Interviewer: The target is ureidoglycolate lyase from an unclassified Devosia: MQIEPITQDGLGDLALLLAAPDGQYRDLPQVVAHDDAPGHHGMAILCPQKIAEGPIQISTLERHPHSAQTFFAVSKTRWLVCLMPSQADGAPDIGEARCFVAGIGDAVCIHTNVWHAGLTVLDADARIAMMMWRSQSGEDGVVHTLETPLSFRL

The starting minibinder is: SDDDDVTLIIFNKPLPDGTTRLVIIVKIDDGDTLTYIVFVIDEDDDVEIYNITAADEEEGEEILREKGII

Backbone model:
């Protein structure tokens, strides 16, 4: 499968692209959207290591039923957003999986319940900020492990 | 009940020397205090991170301007 440049058209209904615009960005509430579950807004700086050479392989997917999740790089890197909708039974729709390359100046808000892969960074070990509602119960992560990895190429 | 409102503000700031900085601001409003977590990313290298608190937006913006962020 081919990795695509990140665009709002490509992301469709799965995520919001908040690129550094020529004009000012206005925040929309869905950037940290959540349901009525008790919790608090959280932010973390994640420190993913540069991926090894070769095809990008994805075996673990997750979704957050109660919150949107926003990422932006705070160090110079290309990074990947791999995501897909759910099938009617809630399982990841593997046939609709897409993977996008983002850069510095791109913020990506993955909507509530959208299946996505963990962070992948291409050029160097990086720092990626992540924002989401932190459910007090801790019941906001659904994980799916693929028997056969998805494989993407640049 | 807006316990916490979170706003993400992102823009390129041109500087007098012809370079540009990427500015990312996470503004958190807990009803009593505004918190601005600011990332300033230069063309080459380092990110500077600021954590600024203010009683209201007027105070917050004044601090951001004093620091040259906005």
């Amino acid at each position: 499968m081919q990795i695509e440049p990140i665009t709002q058209d490509g992301l469709g209904d799965l995520a919001l692209l908040l690129a550094a615009p020529d004009g000012q960005y206005r925040d929309l509430p869905q950037v940290v959207a959540h349901d009525d579950a008790p919790g608090h807004h959280g932010m973390a700086i994640l420190c993913p290591q540069k991926i090894a050479e070769g095809p990008i392989q994805i075996s673990t997917l997750e979704r957050h039923p109660h919150s949107a999740q926003t990422f932006f790089a705070v160090s110079k890197t290309r990074w990947l957003v791999c995501l897909m909708p759910s099938q009617a039974d809630g399982a990841p729709d593997i046939g609709e999986a897409r993977c996008f390359v983002a850069g510095i100046g791109d913020a990506v808000c993955i909507h509530t319940n959208v299946w996505h892969a963990g962070l992948t960074v291409l050029d160097a070990d990086a720092r990626i900020a992540m924002m989401m509602w932190r459910s007090q119960s801790g019941e906001d992560g659904v994980v799916h492990t693929l028997e056969t990895p998805l494989s993407f190429r640049l | 009940s807006d316990d916490d409102d979170v706003t993400l503000i992102i823009f390129n700031k041109p500087l007098p020397d012809g370079t540009t900085r990427l500015v990312i601001i996470v503004k958190i409003d807990d009803g009593d205090t505004l918190t601005y977590i600011v990332f300033v990313i230069d063309e080459d290298d380092d990110v500077e991170i600021y954590n600024i608190t203010a009683a209201d937006e007027e105070e917050g913006e004044e601090i951001l301007r004093e620091k040259g962020i906005i």

All structures and binding effects here are computed, with none confirmed by experiment.

Would you keep or drop L to N at binder position 8?

Designer: Drop it; predicted binding suffers. L8, on the binder's first strand, rests against target V31 and F72. The variant has no reliable pose, but a polar amide probably suits that greasy patch poorly.

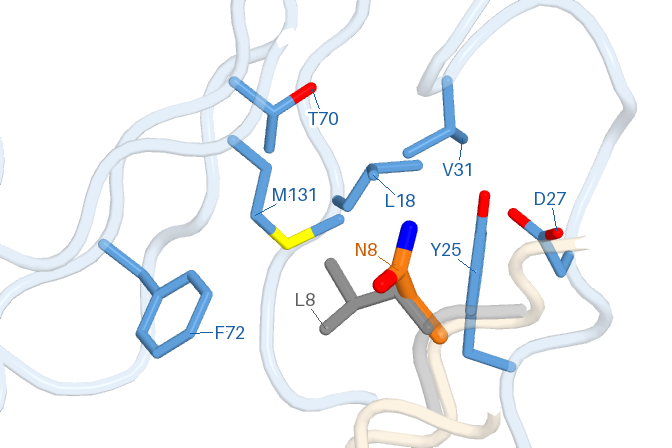
L to N at position 8, overlaid on the earlier pose near target V31 and F72, with the old side chain gray, the new orange and target residues blue. Only one of the repeated predictions is pictured each time, with dashes for its possible hydrogen bonds; the discussion ignores those that don't recur across predictions.

Interviewer: Do L to M at position 22, F to L at 39 and E to A at 43 make a better binder?

Designer: No, a worse one, by prediction. Binder L22 meets target I104 and G105, F39 nestles among target M43, I45, F72 and V74, and E43 grazes target K76. Losing the ring may leave a gap, but the pose is uncertain and no substitution is isolated.

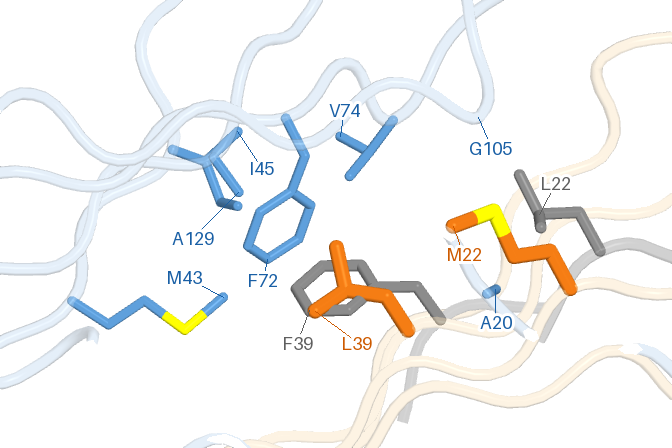
F to L at position 39 and L to M at 22, near target M43, F72 and G105.

Interviewer: Is I to Q at position 10 predicted to strengthen or weaken binding?

Designer: To weaken it. Binder I10 leans on target A20. Glutamine may give up that nonpolar contact, though its placement is unclear.

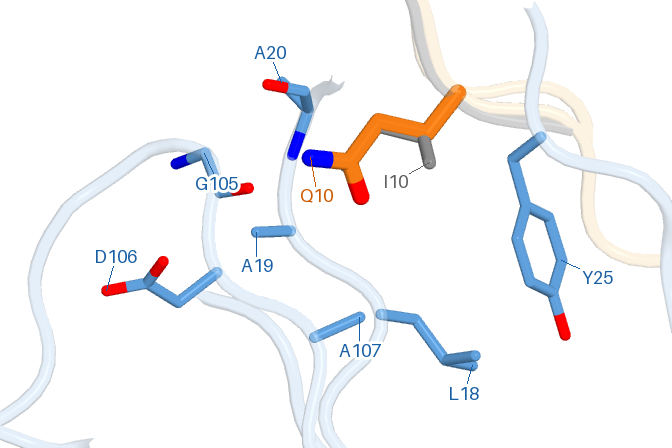
I to Q at position 10, overlaid on the earlier pose near target L18 and A20.

Interviewer: Is N to P at position 12 likely to gain or lose affinity?

Designer: Likely neither, so the incumbent stays. Binder N12 only brushes target A20 and P21, suggesting little to lose, although the variant cannot be placed confidently.

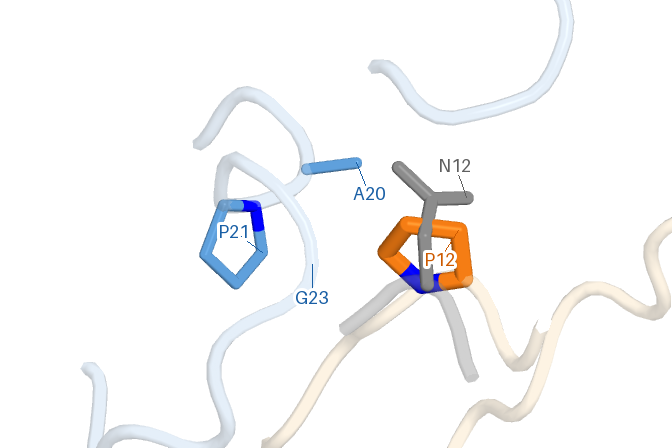
N to P at position 12, near target A20 and P21.

Interviewer: Would you keep F to Y at position 39?

Designer: Drop it; modelled binding suffers. Binder F39 has hydrophobic neighbours, where a hydroxyl might lack a partner in this design. Without a dependable pose, that is conjecture.

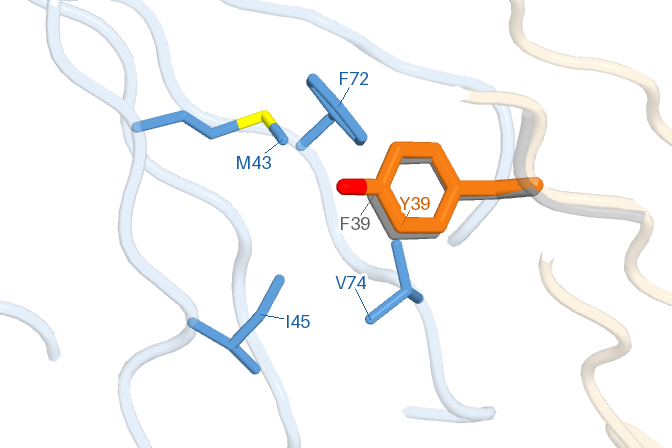
F to Y at position 39, overlaid on the earlier pose near target M43, I45, F72 and V74.

Interviewer: Does I to W at position 10 improve the binder?

Designer: No, it is predicted to be worse. The bulky ring may not fit where isoleucine meets target A20, though no clear pose emerges.

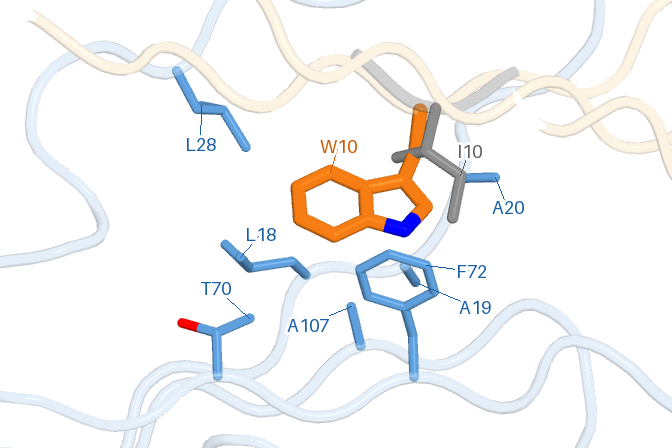
I to W at position 10, near target L18, A20 and F72.

Interviewer: Should I to E at position 49 strengthen or weaken binding?

Designer: It is predicted to strengthen it greatly, and this becomes the incumbent. I49, on the binder's fourth strand, has no steady partner, whereas glutamate forms a salt bridge with target R127. Binder F11 also gains contact with target Y25. The charge pair plausibly anchors the sheet.

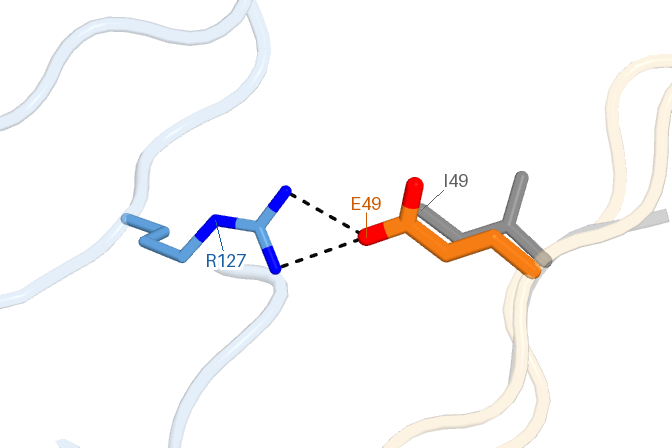
I to E at position 49, near target R127.

Interviewer: Assess S to D at position 1, I to V at 10 and E to D at 49 together.

Designer: Likely to lose much affinity. In the incumbent, S1 skims target G39 and H40, and I10 lightly touches target L18, A20 and others. The shorter aspartate at 49 may miss target R127, but with combined substitutions and no trustworthy pose, the cause stays open.

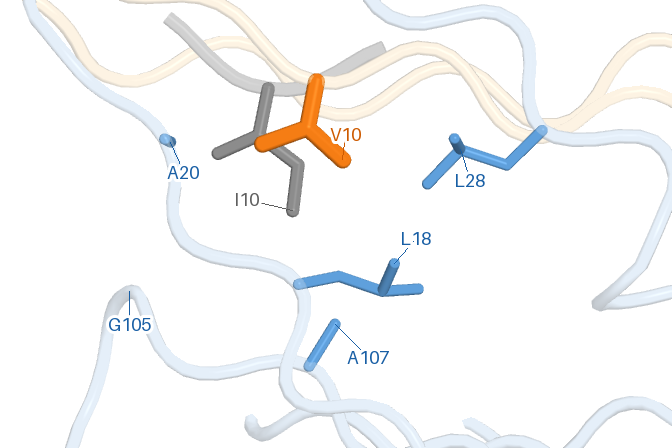
I to V at position 10, near target L18, A20 and L28.

Interviewer: Keep or drop D to I at position 4?

Designer: Drop it; computed binding suffers. This binder loop residue goes from grazing target H41 to sitting against it, so the contacts don't explain the loss.

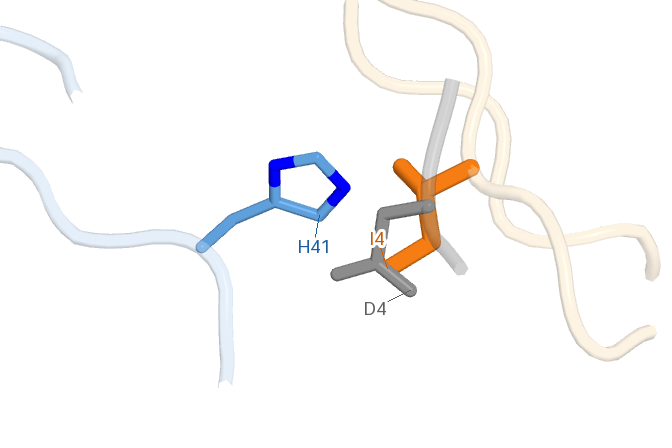
D to I at position 4, near target H41.

Interviewer: Does L to R at position 8 make a better binder?

Designer: No, a far worse one in the prediction. Leucine contacts target L18 and F72. Arginine retains L18 and gains a backbone hydrogen bond with target L28, but loses F72. As with asparagine, a polar side chain seems a poor replacement.

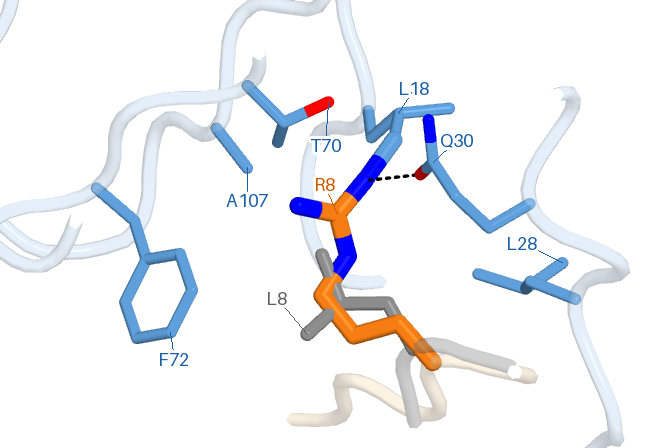
L to R at position 8, near target L18, L28 and F72.

Interviewer: Do I to K at position 10, I to Y at 24 and D to E at 45 strengthen or weaken binding?

Designer: They are predicted to strengthen it, and all carry forward. Where isoleucine made only glancing contacts, binder K10 lies against target L18 and A20 and hydrogen-bonds to the backbone of target L18 and G105. Binder Y24 keeps target F72 and adds A107, while binder E45 keeps target K76 and adds I104.

The pose shifts too: binder L8 gains a backbone bond with target V31, and binder F11 leaves target Y25. Lysine's long stem and terminal amine seem suited to reaching backbone carbonyls, but the credit belongs to the set.

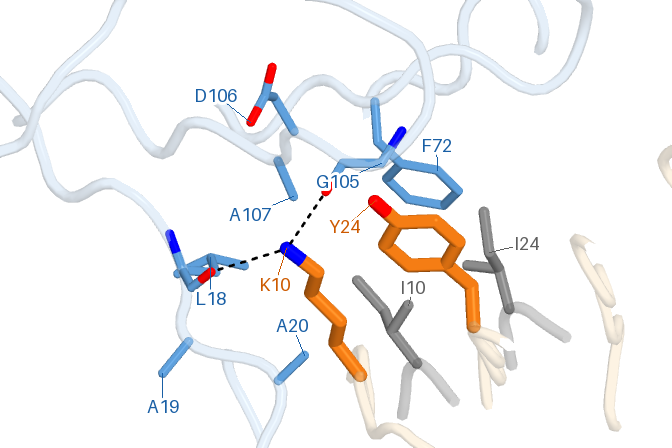
I to K at position 10 and I to Y at 24, near target L18, F72, G105 and A107.

Interviewer: On this incumbent, is F to Y at position 39 likely to gain or lose affinity?

Designer: Affinity probably holds, and phenylalanine stays. Tyrosine retains target M43, F72 and V74 but loses I45. The shifted pose may accommodate the hydroxyl better than the starting one does.

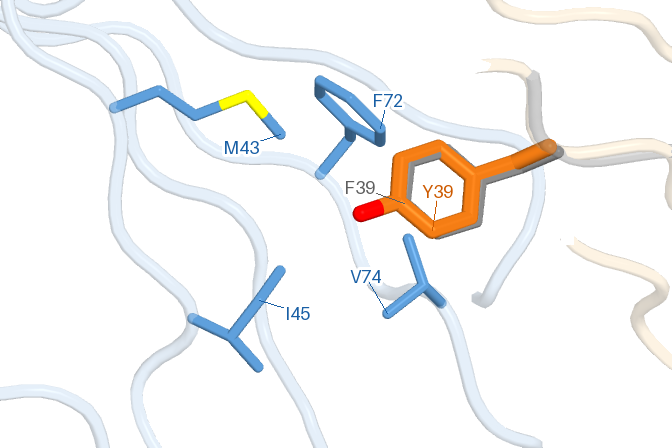
F to Y at position 39, near target M43, I45, F72 and V74.

Interviewer: Would you keep V to Q at position 6, L to R at 8 and L to I at 22?

Designer: Drop them; predicted binding suffers badly. Binder position 6 loses its packing against target H41, G42 and M131. Position 8 trades target F72, M131 and the V31 backbone bond for contacts with Y25 and a salt bridge to D27. Position 22 now scarcely reaches target G105, and the pose moves. The new polar bonds apparently cannot repay the lost packing, though no single substitution can be blamed.

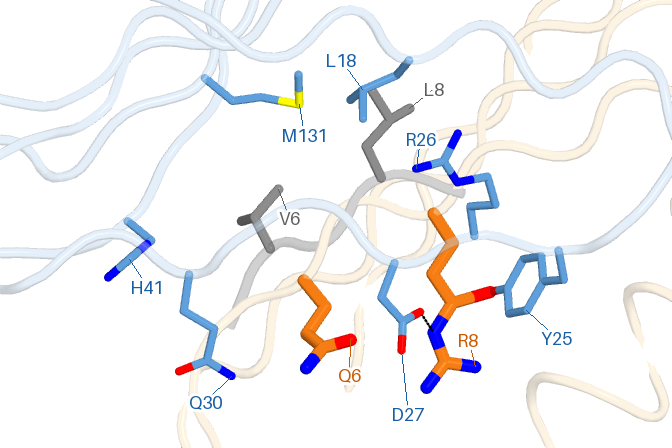
L to R at position 8 and V to Q at 6, near target Y25, D27, H41 and M131.

Interviewer: Does D to V at position 5 make a better binder?

Designer: Yes, by prediction, and it joins the incumbent. Its own faint contact merely moves from target H41 to V32, but neighbouring binder V6 gains a backbone hydrogen bond with target A33. Valine favors strands, so it may steady this pairing.

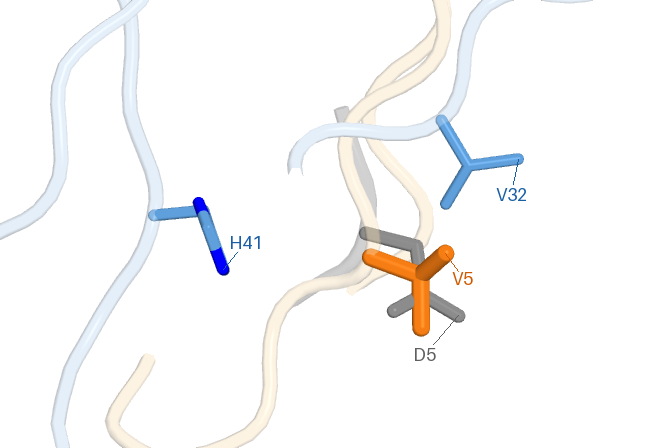
D to V at position 5, near target V32 and H41.

Interviewer: Is V to Y at position 47 predicted to strengthen or weaken binding?

Designer: To weaken it greatly. Tyrosine keeps target V74 and adds R127. Yet despite some new packing elsewhere, binder V6 loses its bond to target A33, and binder I9 and K10 lose packing against target Q30 and L18, respectively. The larger ring may nudge the sheet out of place.

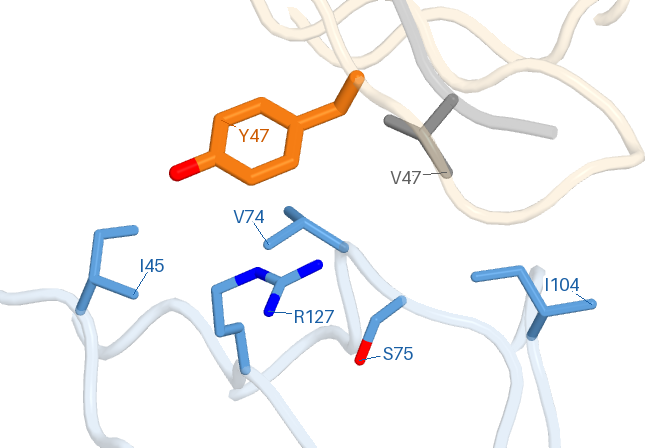
V to Y at position 47, near target V74 and R127.

Interviewer: Assess Y to I at position 24.

Designer: Likely to lose affinity. Isoleucine keeps target F72 but not A107, and the binder's first strand swaps backbone bonds with target V31 and A33 for ones with L28 and H41. This reversal isolates tyrosine as a contributor in the incumbent.

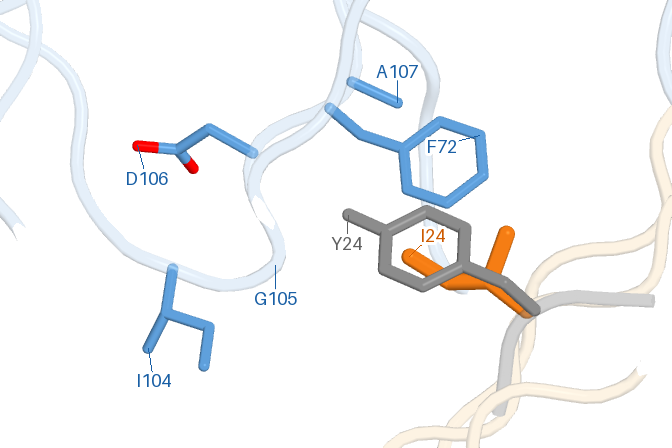
Y to I at position 24, near target F72 and A107.

Interviewer: Keep or drop Y to H at position 24?

Designer: Either way; predicted binding hardly shifts, so tyrosine stays. Histidine also keeps target F72 while losing A107 and the V31 and A33 bonds, so those losses alone cannot explain isoleucine's result. An aromatic ring beside target F72 may be what matters.

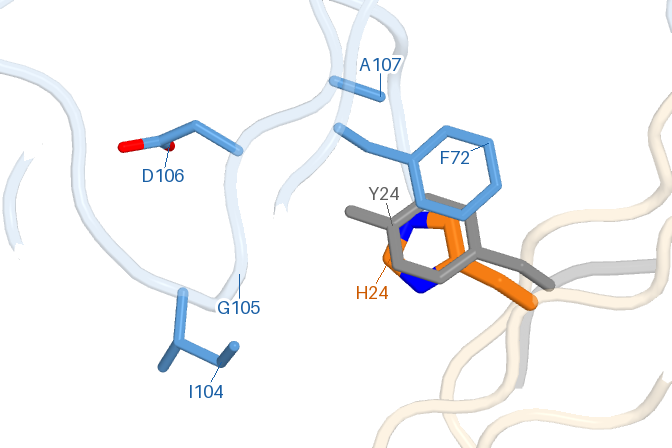
Y to H at position 24, near target F72 and A107.

Interviewer: Which design comes out best?

Designer: The one carrying D to V at position 5, I to K at 10, I to Y at 24, D to E at 45 and I to E at 49. It is predicted to bind far better than the start, with a confidently modelled interface.

Its sequence is: SDDDVVTLIKFNKPLPDGTTRLVYIVKIDDGDTLTYIVFVIDEDEDVEEYNITAADEEEGEEILREKGII

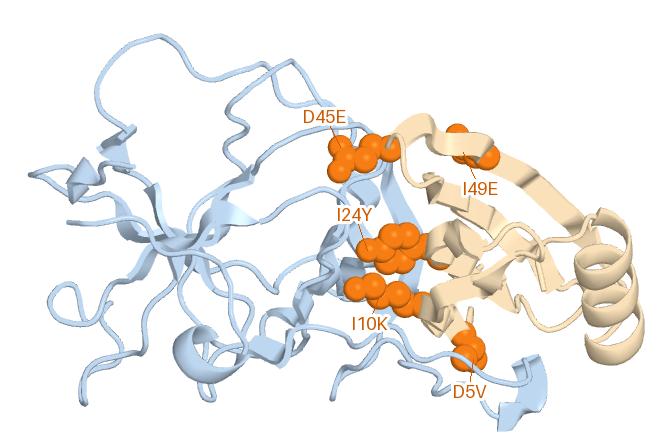
The final complex, with the target pale blue, the binder pale orange and substituted side chains as orange spheres.

Interviewer: What does this target want from a binder?

Designer: The predictions favor a sheet with a hydrophobic centre: binder L8, V26 and F39 around target F72, an aromatic ring at 24, and V6 against target H41 and M131. Around that centre, they favor glutamate at 49 facing target R127, and valine at 5, perhaps to support backbone pairing. Lysine at 10 and glutamate at 45 have support only as part of a combination.

They disfavor polar or charged residues at binder position 8, glutamine or tryptophan at 10, isoleucine at 4 or 24, and a bulky tyrosine at 47.